# Side-chain chemistry at an antibody interface with a Rieske domain

## The site

A surface of short loops poses an awkward chemical problem: exposed backbone needs hydrogen-bond partners, charges need compensation, and aromatic rings need cover, all within a small area. Here that surface belonged to a Rieske domain-containing protein from a Marinimicrobia bacterium, and the binder was an antibody Fv. All structures and binding outcomes were computed rather than measured.

Target sequence: MTNWTKLTDCRNLPVQQGRVVVVNEKPIAVFNIDGEFTAMDNRCPHRGGSLGDGEIEGEIVTCPWHGWQFNCRTGRAVENSSITVPTFPVDVRPDGLFVRID

Starting Fv: VH: QVQLLESGGKLVKPGGSLRLSCAASGFTVRDDPLIWIRQAPGKGLEWISYISYNDINKIYADSLMGRFTISRDNAKNSLYLQMNSLRTEDTAVYYCARYNDPSYYGSGSDEYNVHWGQGTLVTVSS VL: DIVMTQSPLSLPVTPGEPASISCRSSQSLVRARGNQNLEWYLQKPGQSPQLLIYLGSNRYSGVPDRFSGSGSGTDFTLKISRVEAEDAGVYYCMQFAQLPETFGGGTKVEIK

Computed backbone of the complex, before any changes:
């Protein structure tokens, strides 16, 4: 399996914003947190809201559906740390952003 | 169109084990969070277990004391509840439930759907 | 866990008269977007629960307009403007602001 997949050019993603990107048929939420890029599964584990469309304050994204909050770096839910969203490493290269899903 | 059908409920002696099934049609169980809820005869509803759409999160009510296990079989499009060390207080109708995921791909739709099965009765008695 | 408290436990109602059911949560059900993470269910005799109201105040598809939900934060109310015989059953509120999701103890509505 190829270790790294190039994201569509997300280097233009503004600070404190997220974007949904499809990688190998899987929606991935990519965030720019104070200049550092993070990636996690796009589906909120609660009821499936789109995390990449959520609002960000600090390193916390708020699911647009029911307001569950997750740390964009760790994928942990703020109010229940035993609930997590899978996170994926991001590598910043001269030609774009790369993510490793597996 | 969406249907959930529970099965496997029967009379079991205390200390026994039982596996409940919830067969889904009209949607793919892989794509949705699924829940088990129970209702003891003449009593209220009790959430007992939850599984996220990708199996990462499996959460159980503390009252279960680790005796139950939730699982999903995507090939059979089914949800399961393995119940061990059964006690008389586990006597209940067991429901499976599904919450719709209206947006998988940034659609923004807020179509709200909740589906419950008809339930299956588990009786724990000597 | 968020504790949900319903009142009254039993509510006998004359057909055609209004009914009101209260639900109080041990902590706010409001999250960042102002959503009220509360549902109301009706369980008619011999049936599985059915959704009436979602997000505190929205009627689910097919629910008659005599049903309405209101309230915010920790205090929620389900009202039936004119009770009909088919409305008999047990009403539950449920919070989904956090896991475990929890139900109120139920309000049994009986038609006299």
């Amino acid at each position: 399996m190829t270790n790294w997949t190039k994201l569509t050019d997300c280097r233009n993603l503004p600070v404190q914003q997220g974007r949904v990107v499809v990688v190998n048929e899987k929606p991935i939420a990519v965030f720019n947190i104070d200049g550092e890029f993070t990636a996690m599964d796009n589906r909120c584990p609660h009821r499936g809201g789109s995390l990449g469309d959520g609002e960000i304050e600090g390193e916390i994204v708020t699911c647009p559906w029911h307001g569950w909050q997750f740390n964009c770096r760790t994928g942990r839910a703020v109010e229940n740390s035993s609930i997590t969203v899978p996170t994926f490493p991001v590598d910043v290269r001269p030609d774009g952003l790369f993510v490793r899903i597996d | 169109q969406v249907q959930l059908l529970e099965s496997g409920g029967k009379l079991v002696k205390p200390g026994g084990s039982l596996r409940l099934s919830c067969a889904a049609s009209g949607f793919t169980v892989r794509d949705d969070p699924l829940i088990w809820i129970r209702q003891a005869p003449g009593k209220g509803l009790e959430w007992i277990s939850y599984i996220s759409y990708n199996d990462i999160n499996k959460i159980y009510a503390d009252s279960l004391m680790g005796r139950f296990t939730i699982s999903r079989d995507n090939a059979k499009n089914s949800l399961y509840l393995q119940m061990n060390s059964l006690r008389t207080e586990d006597t209940a109708v067991y429901y499976c439930a599904r919450y719709n995921d209206p947006s998988y791909y940034g659609s923004g739709s807020d179509e709200y759907n909740v589906h419950w099965g008809q339930g299956t009765l588990v009786t724990v008695s000597s | 866990d968020i504790v949900m408290t319903q009142s009254p436990l039993s509510l006998p109602v004359t057909p055609g008269e209004p009914a009101s059911i209260s639900c109080r949560s041990s902590q706010s059900l409001v999250r960042a977007r102002g959503n009220q993470n509360l549902e109301w269910y009706l369980q008619k005799p011999g049936q599985s629960p059915q959704l009436l109201i979602y997000l505190g105040s929205n009627r689910y598809s097919g629910v008659p307009d005599r049903f309405s939900g209101s309230g915010s934060g920790t205090d929620f109310t389900l009202k039936i403007s004119r009770v009909e015989a088919e409305d008999a059953g047990v009403y539950y509120c449920m919070q989904f602001a956090q896991l475990p999701e929890t139900f109120g103890g139920g309000t049994k509505v009986e038609i006299k």

Numbering ran sequentially along each chain, without an antibody scheme. Binder residues are marked VH or VL, and unmarked residues belong to the target. Each mutant was built from and compared with the incumbent, the best design so far.

## The rim near Trp68 and Pro86

The mutant VL p.Ala97Tyr was predicted to be neutral and was not retained. Tyrosine kept alanine's backbone hydrogen bond to Trp68 and added one to Glu79, while VL Ala32 lost contact with Thr62. An exposed hydrogen bond competes with water, which may explain the lack of benefit.

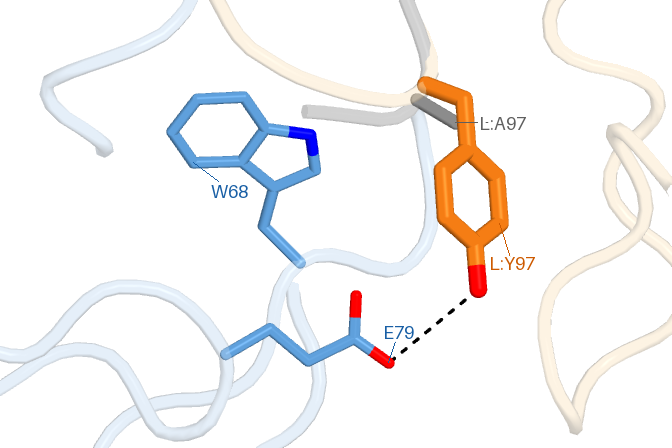
VL p.Ala97Tyr with Trp68 and Glu79, showing the old side chain in gray, the new in orange and target residues in blue. In every panel, a dashed line is a polar contact in that particular model; the text counts only contacts that most of the models share.

VH p.Asp31Gln/p.Asn57Leu ranked lower and was discarded. VH Asp31 had grazed Arg43, while VH Asn57 had rested on Ile83 and bonded to the Thr84 backbone, a bond that leucine's side chain cannot make. The mutant could not be placed reliably, so its contacts offered no explanation.

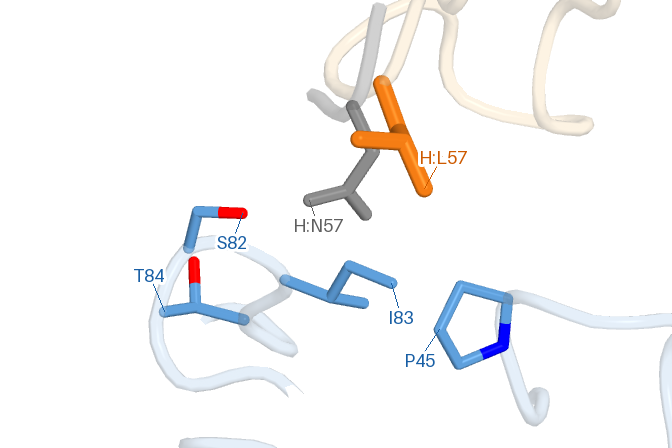
VH p.Asn57Leu with Pro45, Ser82, Ile83 and Thr84.

VH p.Ser52Trp/p.Ser103Tyr left the ranking essentially unchanged, and the incumbent stood. The serines had only brushed Pro45 and Trp65, respectively. Tryptophan covered Asp41, Pro45, Val85 and Pro86, and tyrosine met Gly49, Ser50 and Trp65. However, VH Tyr53 lost its hold on Arg43 and Pro45, suggesting that the bulk merely traded contacts.

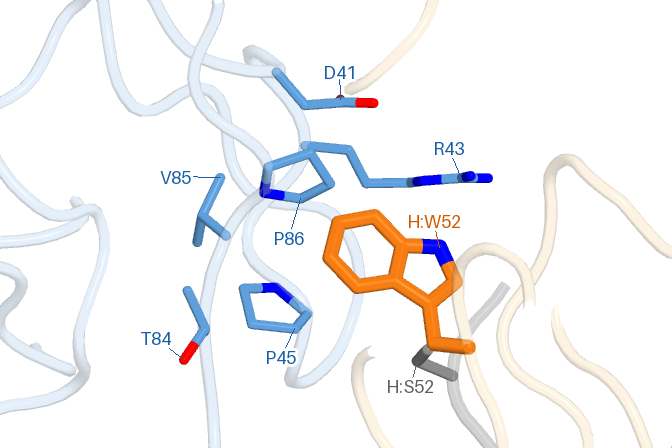
VH p.Ser52Trp with Asp41, Arg43, Pro45, Val85 and Pro86.

## Around Arg47

VH p.Asp101Ser with VL p.Phe96Val was computed to be favorable and became the incumbent. Serine touched Gly48 less than aspartate had, and valine retained only Arg47 from phenylalanine's contacts with His46, Arg47 and His66. Elsewhere, VH Pro33 reached Arg47, VH Tyr53 reached Pro86 and VH Ile59 reached Ile83. Smaller side chains may have let the Fv settle differently, but neither replacement could be credited alone.

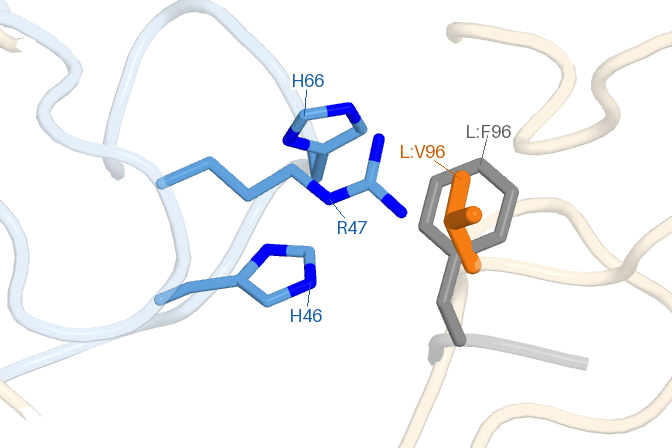
VL p.Phe96Val with His46, Arg47 and His66.

VL p.Glu39Leu was expected to be a weaker binder and was dropped. Glutamate in this CDR1 position had formed a salt bridge with Arg47, whereas leucine scarcely reached it. The salt bridge between VH Asp31 and Arg43 also disappeared. Removing a countercharge from an enclosed arginine was the likely cost.

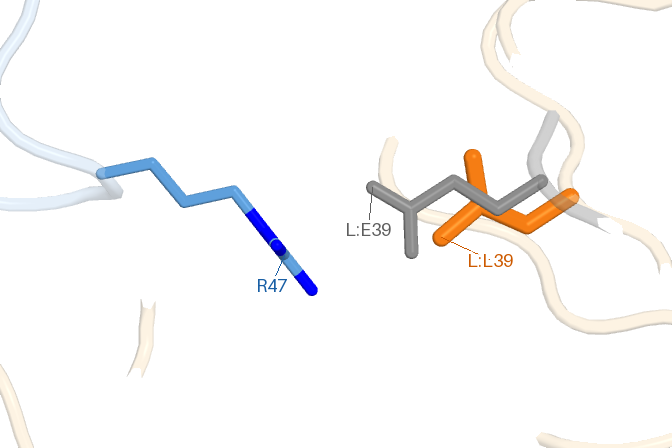
VL p.Glu39Leu with Arg47.

VH p.Pro33Tyr/p.Pro102Ala with VL p.Leu99Phe was superior by the score, and all three replacements were carried forward. In VH CDR1, proline had touched His46 and Arg47; tyrosine lay along Pro45 through Gly48 and bonded to the backbone of Cys44 and Gly48. Phenylalanine added His46 to leucine's contact with Trp68, while VH position 102 made no persistent contact before or after. The rings plausibly complemented the loop, although their contributions were not separated.

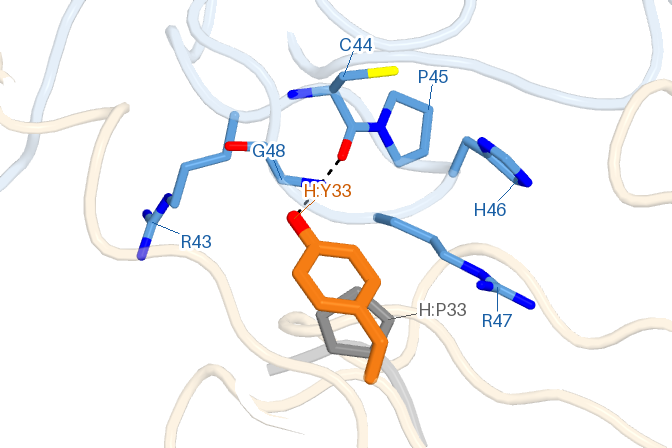
VH p.Pro33Tyr with Cys44, Pro45, His46, Arg47 and Gly48.

VH p.Tyr99Ile ranked higher and became the next incumbent. Both residues lay against Arg47, so the informative changes were nearby in CDR3. VH Ser101 gained hydrogen bonds to the backbone of Arg47 and Gly49, and VH Ser103 to that of Ser50, although VH Tyr33 lost its bond to Gly48. The smaller hydrophobic side chain probably let the loop sit closer.

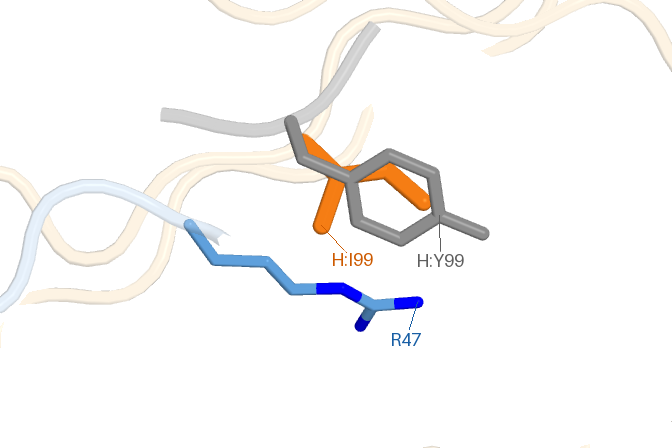
VH p.Tyr99Ile with Arg47.

## The Trp65 flank and outlying positions

For VH p.Asp110Leu/p.Tyr112Trp, the prediction was neutral and the incumbent remained. Leucine packed against Trp65, which aspartate had hardly reached. Tryptophan kept tyrosine's contact with Trp65 but lost its His66 contact and its hydrogen bond to Arg47. CDR3 bonds to Gly49 and Ser50 also lapsed, perhaps offsetting the added hydrophobic cover.

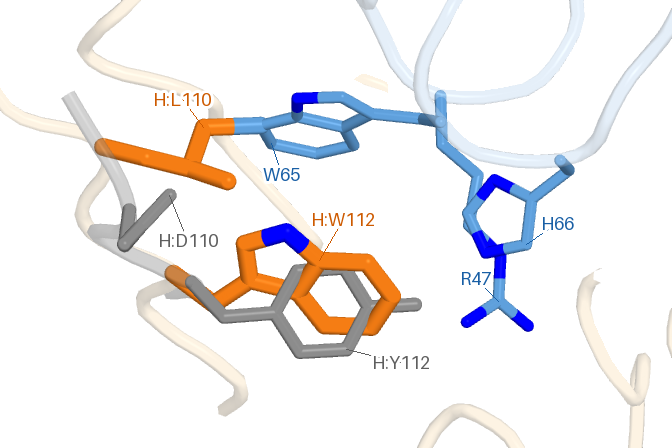
VH p.Asp110Leu/p.Tyr112Trp with Arg47, Trp65 and His66.

VH p.Asp55Ser ranked about level and was not adopted. Neither side chain engaged the target consistently, so this CDR2 charge appeared dispensable.

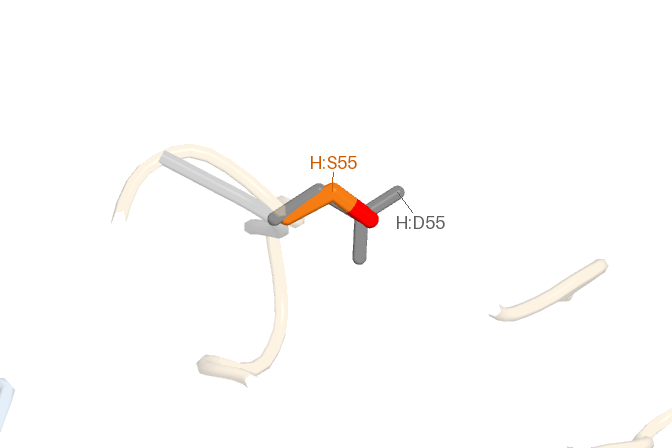
VH p.Asp55Ser, with no target residue near enough to draw.

VH p.Leu34Met/p.Ser103Gly with VL p.Asn37Val was predicted to be deleterious and was set aside. VH position 34 had no lasting target contact in either form. Glycine lost serine's hydrogen bonds to Trp65 and the Ser50 backbone, while valine still touched His66 but lacked asparagine's bond to its backbone. VH Ser101 also lost its bonds to Gly48 and Gly49.

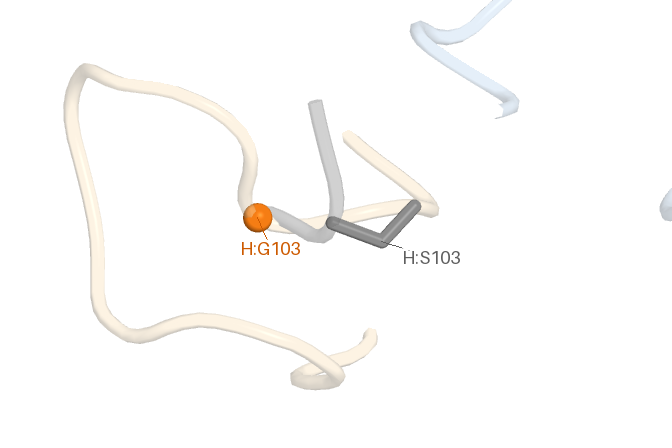
VH p.Ser103Gly, with the old binder overlaid on the new pose and no target residue near enough to draw.

VH p.Asp32Ser/p.Ser103Gly with VL p.Asn37Val was inferior by the score and was not kept. VH position 32 stayed clear of the target, glycine only grazed Gly48, and the same hydrogen bonds vanished. The two shared replacements were therefore the probable cause, through lost polar anchoring or a looser CDR3, though their effects could not be separated.

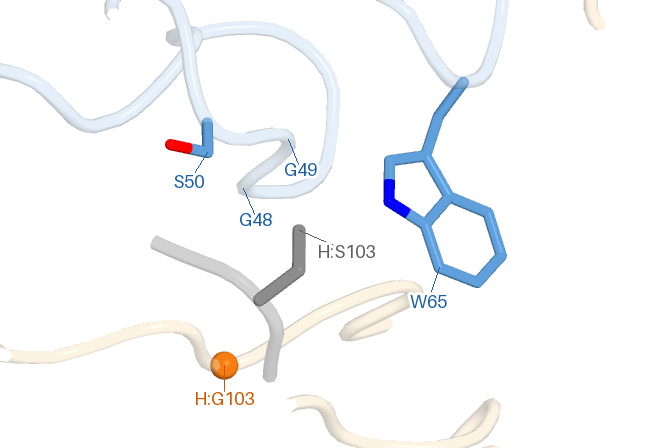
VH p.Ser103Gly with Gly48, Gly49, Ser50 and Trp65.

VL p.Asn35Gly was computed to make little difference, leaving the incumbent in place. Asparagine had bonded to the backbone of Pro64 and Trp65, whereas glycine just skimmed Trp65. The contacts did not explain why this loss was tolerated.

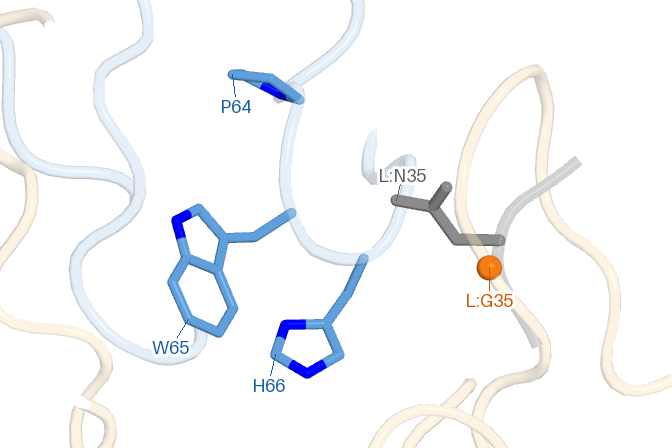
VL p.Asn35Gly with Pro64, Trp65 and His66.

## The stretch from Asp41 to Gly49

VH p.Tyr53Trp ranked alongside the incumbent without displacing it. Both rings covered Asp41 and Arg43. Tryptophan exchanged the hydrogen bond to Asp41 for one to the Arg43 backbone, and contact with Pro45 for contact with Pro86, apparently an even trade.

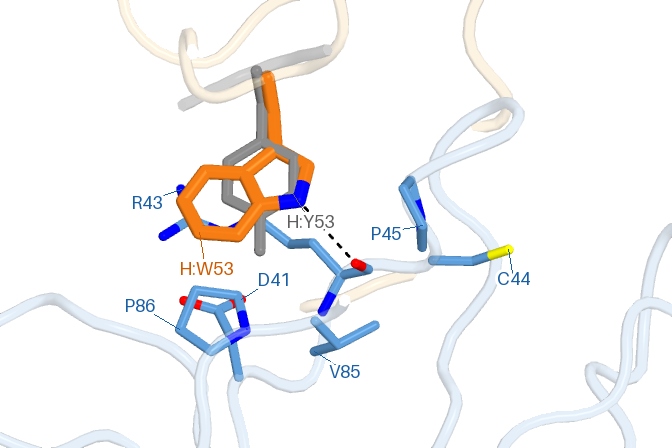
VH p.Tyr53Trp with Asp41, Arg43, Pro45 and Pro86.

VH p.Tyr33Pro/p.Ser101Asp, which restored two starting residues, was computed to be unfavorable and was rejected. Proline kept only Arg47 from tyrosine's broad footprint. Aspartate retained the backbone-to-backbone bond with Arg47 and bonded to Trp65, but lost serine's other bonds to the backbone of Arg47 through Gly49. Unlike a hydroxyl, a carboxylate cannot donate to carbonyls. Either reversion, or both, could have been responsible.

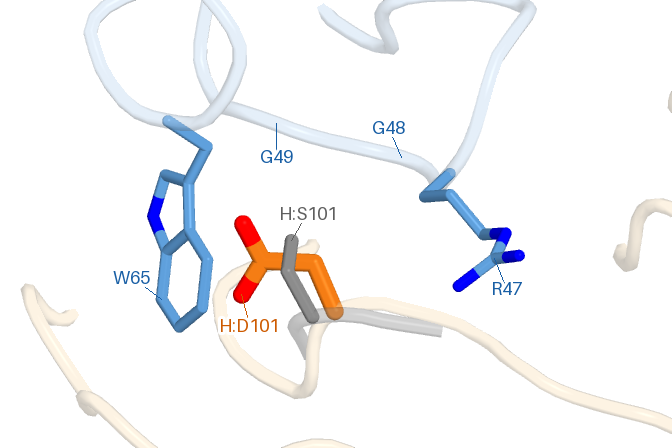
VH p.Ser101Asp with Arg47, Gly48, Gly49 and Trp65.

VH p.Ser101Thr was predicted to be neutral, so serine stayed. Threonine reproduced the bonds from Arg47 through Gly49 and the packing against Trp65, suggesting that the site accepted an extra methyl beside the hydroxyl.

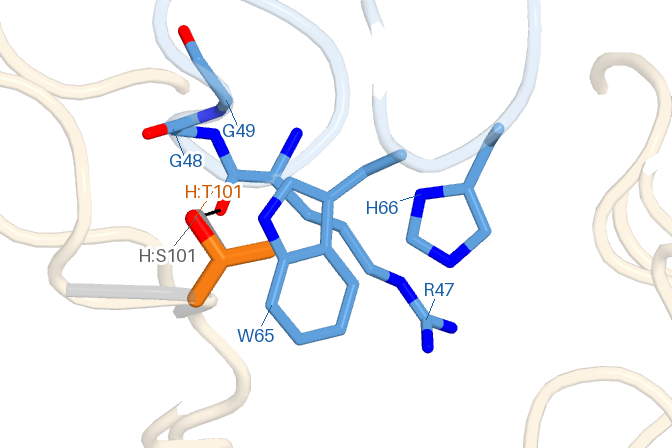
VH p.Ser101Thr with Arg47, Gly48, Gly49 and Trp65.

## The interface as a whole

The best design carried VH p.Pro33Tyr/p.Tyr99Ile/p.Asp101Ser/p.Pro102Ala and VL p.Phe96Val/p.Leu99Phe. It ranked far higher than the starting Fv, although its predicted interface was only moderately confident.

Final Fv: VH: QVQLLESGGKLVKPGGSLRLSCAASGFTVRDDYLIWIRQAPGKGLEWISYISYNDINKIYADSLMGRFTISRDNAKNSLYLQMNSLRTEDTAVYYCARINSASYYGSGSDEYNVHWGQGTLVTVSS VL: DIVMTQSPLSLPVTPGEPASISCRSSQSLVRARGNQNLEWYLQKPGQSPQLLIYLGSNRYSGVPDRFSGSGSGTDFTLKISRVEAEDAGVYYCMQVAQFPETFGGGTKVEIK

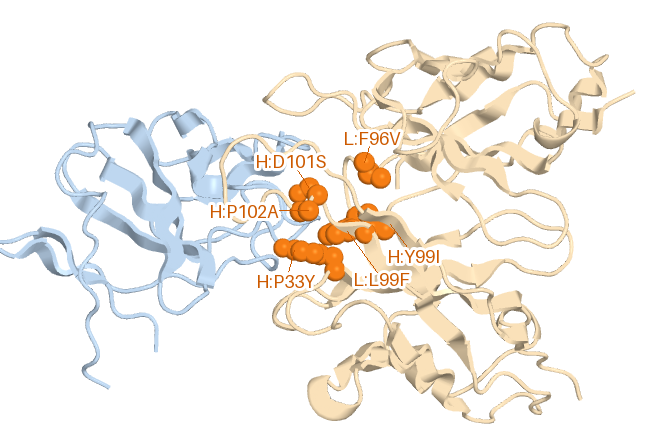
The final complex, with the target pale blue, the binder pale orange and side chains differing from the start as orange spheres.

The predictions favored a binder organized around Arg47, with an acid at VL 39 to meet its charge and isoleucine rather than tyrosine at VH 99. VL Glu101 also paired with this arginine but was never varied. Evidence from combined replacements supported tyrosine at VH 33 along Cys44 through Gly48, compact valine at VL 96, and phenylalanine at VL 99 against His46 and Trp68. The backbone from Arg47 to Gly49 suited a small hydroxyl side chain at VH 101, either serine or threonine. Either tyrosine or tryptophan at VH 53 served to cover Asp41 and Arg43.

The predictions argued against replacing the VL 39 acid with a hydrophobe, and against stripping the polar groups from VH 103 and VL 37 together or from VH 57 alongside a change at VH 31. Extra bulk at the rim brought no predicted gain. Overall, they favored a compensated Arg47 and a close, hydrogen-bonded fit to the surrounding backbone.